Q: A tyrosine flanked by glycine and proline marks the loop at this site on a bacterial carbonic anhydrase.

The target is: MSHICQALVFRCIDFRLRPGERSDLLAGVGYPGDSYDLVSLAGSAKDILSDQPGEVAMIKKQISISLRLHQIKEVIILLHDNCGAYAIADAEAERQKQVADLAKIKEIINQEFPSLGVKSFIIQGTATGNLSLVPIS

The starting binder, a nanobody, is: QWQLVESGGGLVQAGGSLRLSCTASGFTFKPYGMGWYRQTAGNEREWVAFIKDDDGISYADSVKGRFTISRDNAKNTVYLQMNSLKPEDTAVYYCAAGVDTKDVIKLYWGQGTPVTVSS

Backbone model:
């Protein structure tokens, strides 16, 4: 019998995000516990926007693997505030860049994997450990 | 604001069944989904089952094939049908709902309903 889950989640490697696992951060958007595949990379799925073809291919490969093996229906992209992979000191500038990047990531995934939905969130509270999700359209 | 009220807990013999209900009220937004957690004394809450607003369903491995989650949107109610109950299913069962409040996603909790499975 095949193993099926509904989503693949991309999240940053930042260790300060670990309290979100204890608080079951994704439960509020329908993905509690271990109900999803997880790819943890610096900058989450940001490298799908890279000018290095190998970095782009690696992100797309993870999506195709989860789709083939686990029949996922959607991809969840989590960015977070105070992110070293963005290296932008001004929080509003970081947020604006992240929102713009999420729109581009969604467009690429929709074009390459038209059967998949895409949902995007920014985790806030990284510096304090009081994590919450901000929905991004 | 948001209020979740669980019902249906109680005492049951091993091999028996119970049906839990959770009714949500005070909504200004539809939840992303609703589901069930359980907790034994001295342990963290453990996810059991979840149903999303698009009817996507997930179960913890420990309950797959025995528990069924369902929803009645007209009543803002989710149900957990628990069959083939084992003593290890003994816990307080909590309803949870994930809600987009426009600024952030919040997870709301009920007060819990106790379930005891005797051998």
């Amino acid at each position: 019998m095949s193993h099926i889950c509904q989503a693949l989640v991309f999240r940053c490697i930042d260790f300060r995000l670990r309290p979100g696992e204890r608080s079951d951060l994704l439960a509020g958007v329908g993905y509690p516990g271990d109900s999803y595949d997880l790819v943890s990379l610096a900058g989450s799925a940001k490298d799908i926007l890279s000018d290095q073809p190998g970095e782009v291919a690696m992100i797309k490969k993870q999506i195709s693997i989860s789709l083939r093996l686990h029949q996922i229906k959607e991809v969840i992209i989590l960015l977070h505030d105070n992110c070293g992979a963005y290296a932008i000191a001004d929080a509003e500038a970081e947020r604006q860049k992240q929102v713009a990047d999420l729109a581009k990531i969604k467009e690429i995934i929709n074009q390459e994997f038209p059967s998949l939905g895409v949902k995007s969130f920014i985790i806030q509270g990284t510096a304090t450990g009081n994590l919450s999700l901000v929905p991004i359209s | 604001q948001w209020q979740l009220v669980e019902s249906g807990g109680g005492l049951v013999q091993a091999g028996g069944s119970l049906r839990l209900s959770c009714t949500a009220s005070g909504f200004t937004f539809k939840p992303y989904g609703m589901g069930w957690y359980r907790q034994t004394a001295g342990n963290e809450r453990e996810w059991v089952a979840f149903i999303k607003d698009d009817d996507g369903i997930s179960y913890a491995d420990s309950v797959k094939g025995r528990f069924t989650i369902s929803r009645d949107n007209a009543k803002n109610t989710v149900y957990l049908q628990m069959n083939s109950l084992k003593p290890e299913d003994t816990a307080v069962y909590y309803c949870a709902a994930g809600v987009d409040t426009k600024d952030v996603i919040k997870l709301y909790w009920g007060q819990g309903t106790p379930v005891t499975v005797s051998s």

How do they meet?

A: Structures and binding outcomes here are computational estimates, and none has been measured. Numbering is sequential along each chain. The binder's CDR2 and framework Trp47 cover the loop around target Tyr31, while CDR1 meets the preceding helix. CDR3 spans that helix and the strand containing target Leu133.

Q: The first trial is G98N/L107T. In CDR3, Gly98 grazes target Gly28 and Leu107 rests on target Ala27. How does it compare with the start?

A: It is predicted to bind far worse, with no reliable pose. Crowding the helix or losing leucine's nonpolar contact could be responsible.

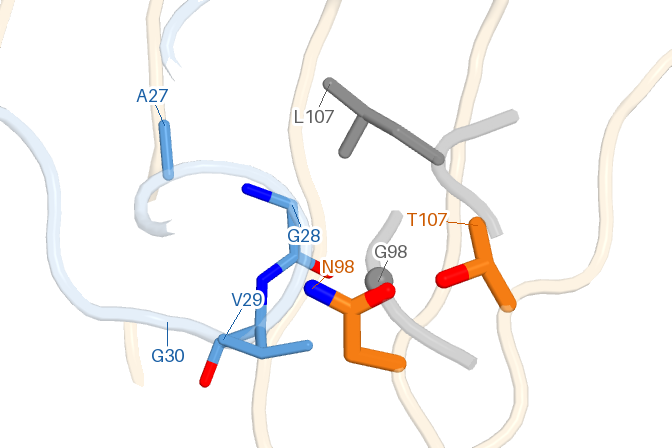
G98N/L107T is shown near target Ala27 and Gly28, with old side chains gray, new ones orange and target residues blue. Throughout, dashed lines are the polar contacts of just the one model drawn; the text counts only contacts that most of the models share.

Q: In CDR2, Lys52 lies against target Gly30 and Tyr31, hydrogen-bonds to that tyrosine and forms a salt bridge with target Glu74. In CDR3, Val104 touches target Ser132. Does K52I/V104L improve binding?

A: No, predicted binding is far worse, and no clear pose emerges. Isoleucine cannot make lysine's polar contacts, though either change may contribute.

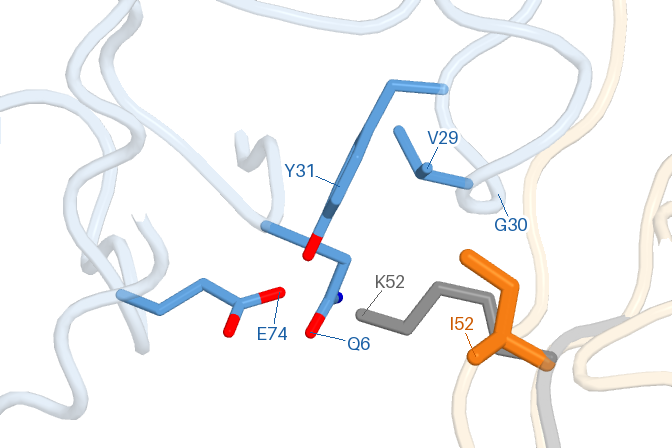
K52I is overlaid on the earlier pose near target Tyr31 and Glu74.

Q: How does D100E/L107K alter the interaction? In CDR3, Asp100 brushes target Pro135, and Leu107 sits on target Ala27.

A: The modelled interaction is greatly diminished, leaving the binder's placement uncertain. A charged lysine may suit alanine's methyl group poorly, but its effect is not isolated.

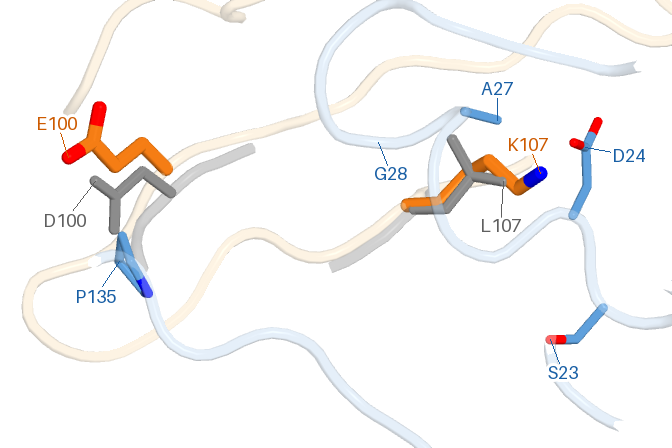
D100E/L107K is overlaid on the earlier pose near target Ala27 and Pro135.

Q: How does K52L alone compare, replacing the lysine that reaches target Tyr31 and Glu74?

A: It is expected to bind far worse, without a dependable pose. This single change suggests that hydrocarbon bulk cannot replace a long side chain with a charged, hydrogen-bonding tip.

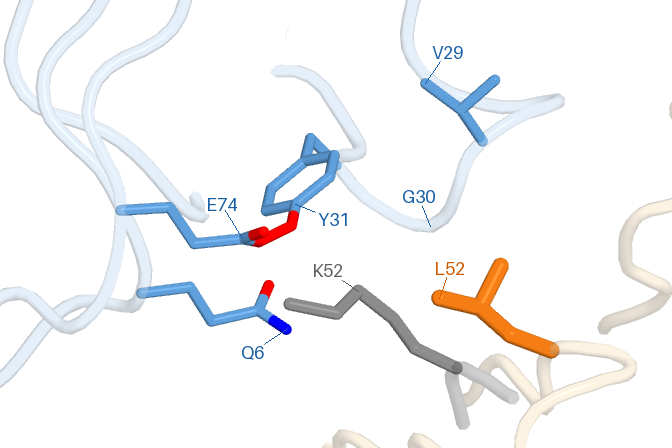
K52L is shown beside target Gly30, Tyr31 and Glu74.

Q: Gly33 in CDR1 has no consistent target contact. Does G33A help?

A: Yes, predicted binding is far better, making this the best design so far. Ala33 lightly touches target Ala27 through Gly30, and binder Phe50 trades target Gly30 for Ala27. The methyl group may fill a small gap or steady the loop, despite binder Asp54 now approaching the similarly charged target Glu74.

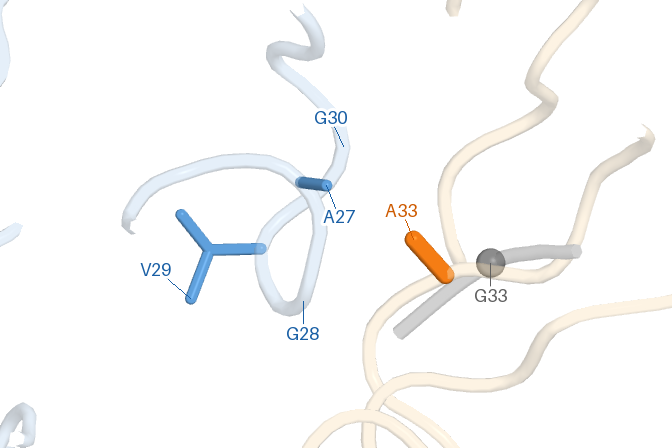
G33A is shown beside target Ala27 through Gly30.

Q: With G33A carried forward, what does A33N/I57Y do? Ala33 skims the target helix's end, and Ile57 in CDR2 grazes target Gln6.

A: It greatly weakens the predicted interaction. Asn33 hydrogen-bonds to the backbone of target Gly28 and presses on Val29 and Gly30, but Tyr57 finds no lasting contact and binder Val104 loses its packing against target Ser132. Accommodating asparagine may disturb the wider fit, though tyrosine could share the blame.

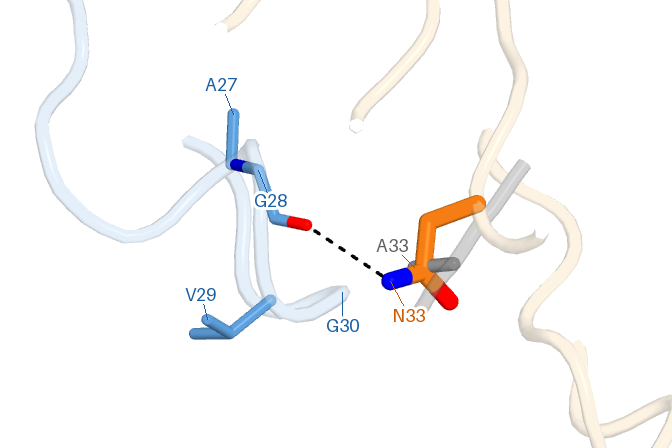
A33N is shown beside target Gly28, Val29 and Gly30.

Q: A33Q/K52F replaces that alanine and the lysine bonded to target Tyr31 and Glu74. How does it compare with the best design so far?

A: It binds far worse in the predictions, which give no trustworthy pose. Glutamine may be too large, and phenylalanine lacks lysine's polar tip.

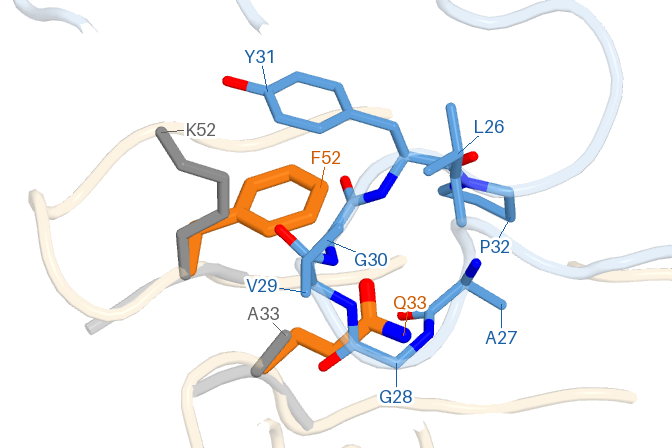
A33Q/K52F is overlaid on the earlier pose near target Ala27 through Tyr31.

Q: Ile105 in CDR3 nestles among target Gly28, Val29, Leu133 and Pro135, sharing a backbone hydrogen bond with Leu133. Does I105Y improve binding?

A: No, computed binding is far worse. Tyrosine keeps the backbone bond and reaches target Phe121, but loses packing against Gly28 and Leu133. Binder Glu44 also nears target Glu21, a like charge. This nonpolar patch probably suits a compact, branched side chain better than a long ring.

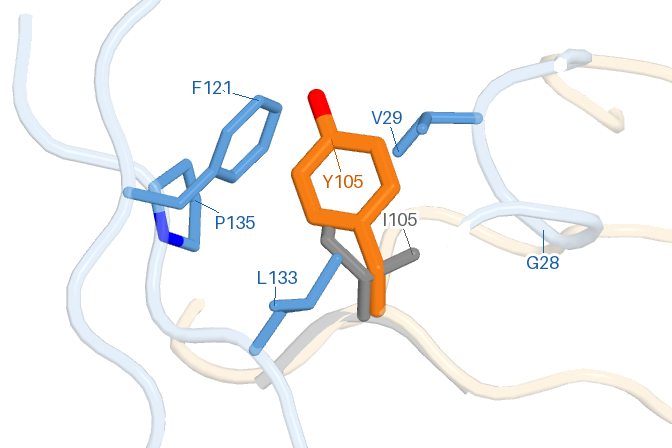
I105Y is shown among target Val29, Phe121, Leu133 and Pro135.

Q: How does K52V/V104S alter things? Lys52 bonds to target Tyr31 and Glu74 but lies near positive Lys119, while binder Val104 touches target Ser132 and Leu133.

A: The predicted interaction is greatly diminished, with no convincing pose. Losing lysine's bonds, valine's packing or both probably outweighs any relief from repulsion.

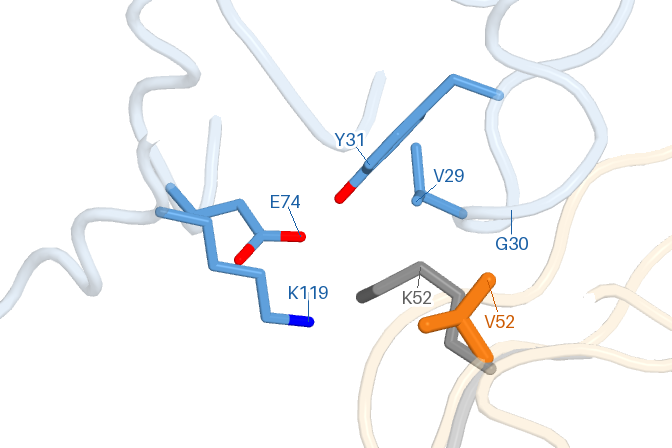
K52V is overlaid on the earlier pose near target Tyr31, Glu74 and Lys119.

Q: How does A33L/V104M compare, enlarging the residues beside the target helix and against target Ser132 and Leu133?

A: It is predicted to bind far worse, and its placement is unresolved. Leucine may overfill the space by the helix, but methionine's effect cannot be separated.

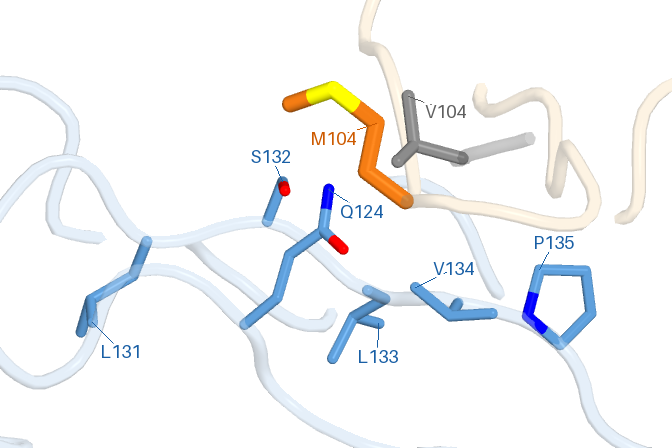
V104M is overlaid on the earlier pose near target Ser132 and Leu133.

Q: Does A33Q/K52V help, replacing the light helix contact and the bonds to target Tyr31 and Glu74?

A: No, modelled binding is far worse, with no reliable pose. Crowding and lost polar contacts are again plausible causes.

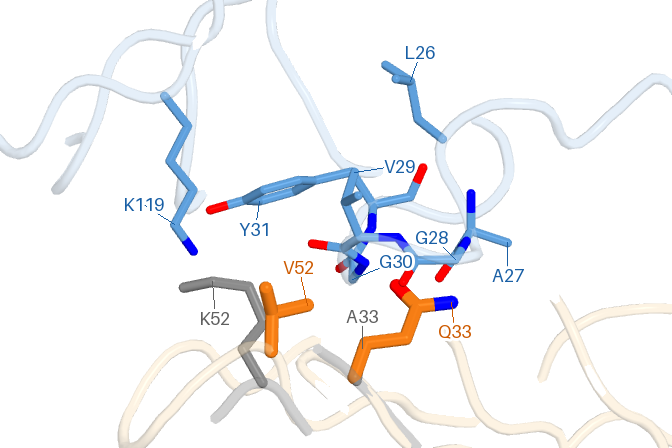
A33Q/K52V is overlaid on the earlier pose near target Gly28 through Tyr31.

Q: Phe50 in CDR2 rests on target Ala27 and Pro32, and binder Val104 on target Ser132 and Leu133. What does F50K/V104Y do?

A: It sharply reduces predicted binding and leaves the pose uncertain. Lysine may be a poor substitute for a ring against proline, or tyrosine may crowd the strand.

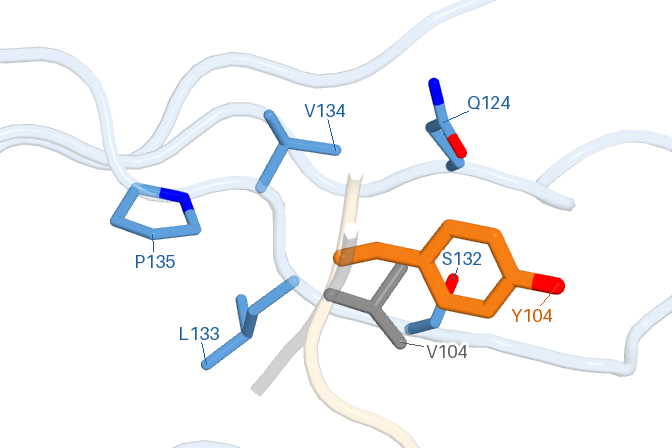
V104Y is shown beside target Ser132 through Pro135.

Q: F50Y/D103Y changes that same ring and CDR3's Asp103, which skims target Leu133 through Pro135. How does it fare?

A: It is expected to bind far worse, without a clear pose. The extra hydroxyl at binder position 50 may lack a partner, or position 103 may not accept bulk.

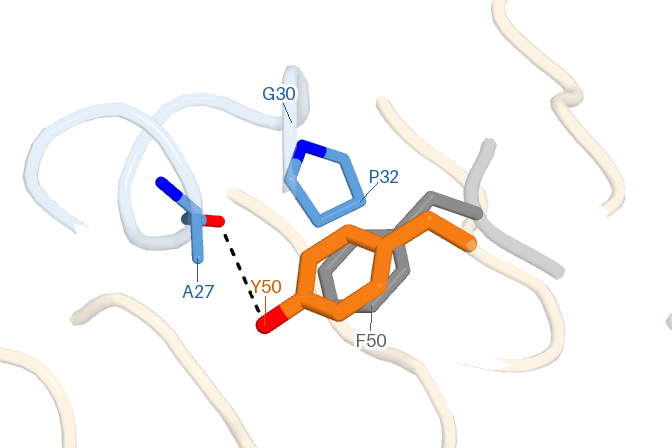
F50Y is shown beside target Ala27, Gly30 and Pro32.

Q: Ser58 in CDR2 brushes target Gln6, Gly30 and Ser35, and binder Asp100 grazes target Pro135. Does S58Y/D100L improve binding?

A: No, predicted binding is worse. Tyr58 settles against target Gln6 and Leu100 against target Pro135, while binder Ile105 loses packing with target Leu133. These contacts do not clearly explain the decline.

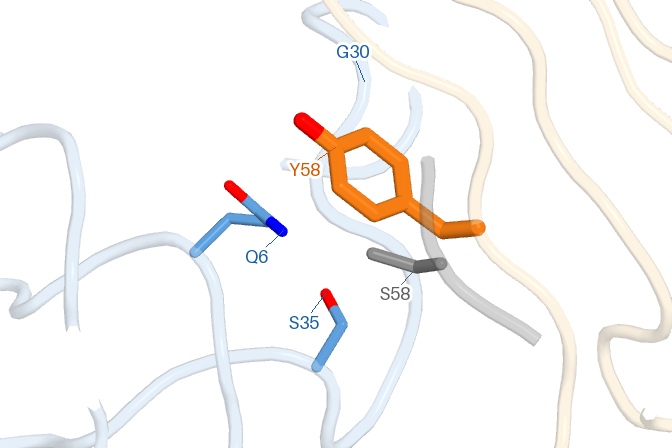
S58Y is shown near target Gln6, Gly30 and Ser35.

Q: How does D100E/D103G alter the interaction? Both aspartates lightly touch the strand around target Pro135.

A: The predicted interaction is enhanced, so both changes join G33A in the best design so far. Their own contacts stay light. Binder Ile105 shifts its packing from target Leu133 to Phe121, and binder Lys52 is no longer near target Lys119. Glycine may let CDR3 settle differently, though neither change is isolated. Since Glu100 is tolerated here, L107K looks the likelier culprit in their earlier pairing.

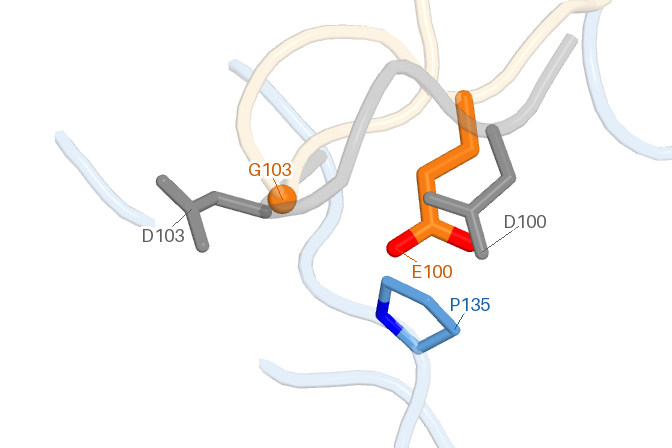
D100E/D103G is shown near target Pro135.

Q: How does K52R/I57T compare with that design? Lys52 contacts target Gly30, Tyr31 and Glu74, and binder Ile57 grazes target Gln6.

A: It is predicted to bind better, and both changes are kept. Arg52 lies against target Gln6, Gly30 and Tyr31, hydrogen-bonding to Tyr31 and the Gly30 backbone, without the Glu74 salt bridge. Thr57 only brushes target Gln6. Arginine's broad hydrogen-bonding tip may explain the gain, although threonine could contribute.

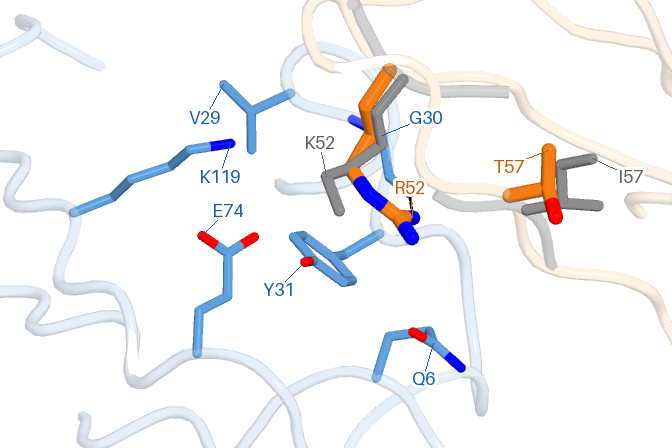
K52R/I57T is shown near target Gln6, Gly30, Tyr31 and Glu74.

Q: Asp55 in CDR2 makes no persistent target contact. Does D55G help?

A: No, it is roughly neutral in the predictions and is not kept. Glycine makes no lasting contact either, suggesting this position lies outside the interface.

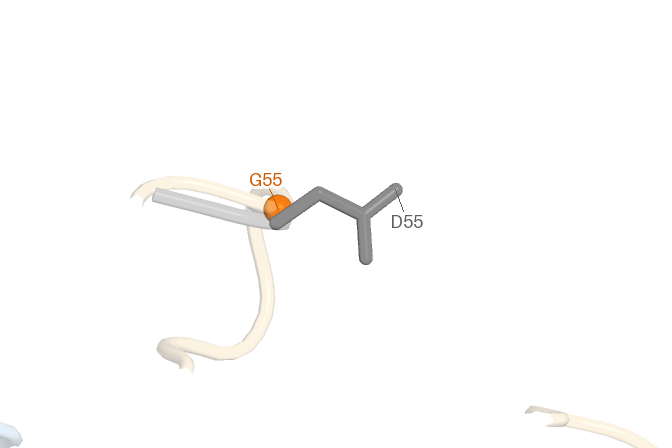
D55G is shown with no target residue close enough to draw.

Q: Which design is best overall?

A: The one carrying G33A/K52R/I57T/D100E/D103G. It is predicted to bind far better than the start, with a confidently modelled interface.

Its sequence is: QWQLVESGGGLVQAGGSLRLSCTASGFTFKPYAMGWYRQTAGNEREWVAFIRDDDGTSYADSVKGRFTISRDNAKNTVYLQMNSLKPEDTAVYYCAAGVETKGVIKLYWGQGTPVTVSS

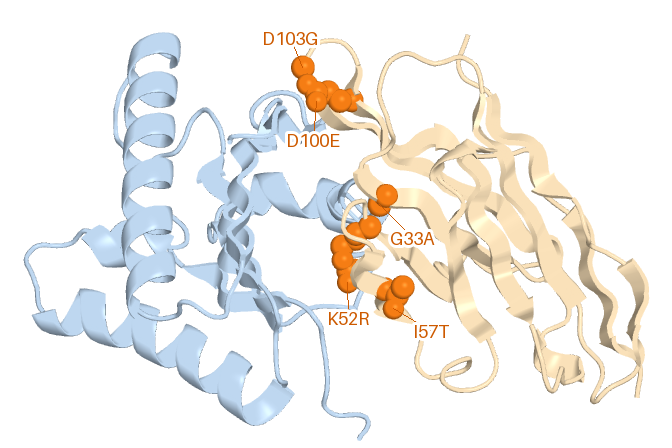
The whole complex shows the target in pale blue, the binder in pale orange and the changed side chains as orange spheres.

Q: What does this target want from a binder?

A: The predictions favor a small alanine at binder position 33, against target Val29, and a long, positive hydrogen-bond donor at position 52, where arginine engages target Gly30 and Tyr31. They also favor branched, nonpolar Ile105 against target Val29, Phe121 and Pro135, with its backbone bonded to target Leu133.

Around these, the binder retains aromatic Trp47 and Phe50 on target Pro32, Tyr37 bonded to target Asp24, Val104 on target Ser132 and Leu107 on target Ala27.

The predictions argue against hydrophobic replacements at binder position 52 and tyrosine at 105. On the weaker evidence of paired changes, they also discourage going larger than alanine at 33, putting polar residues at 107, and replacing Phe50 or Val104.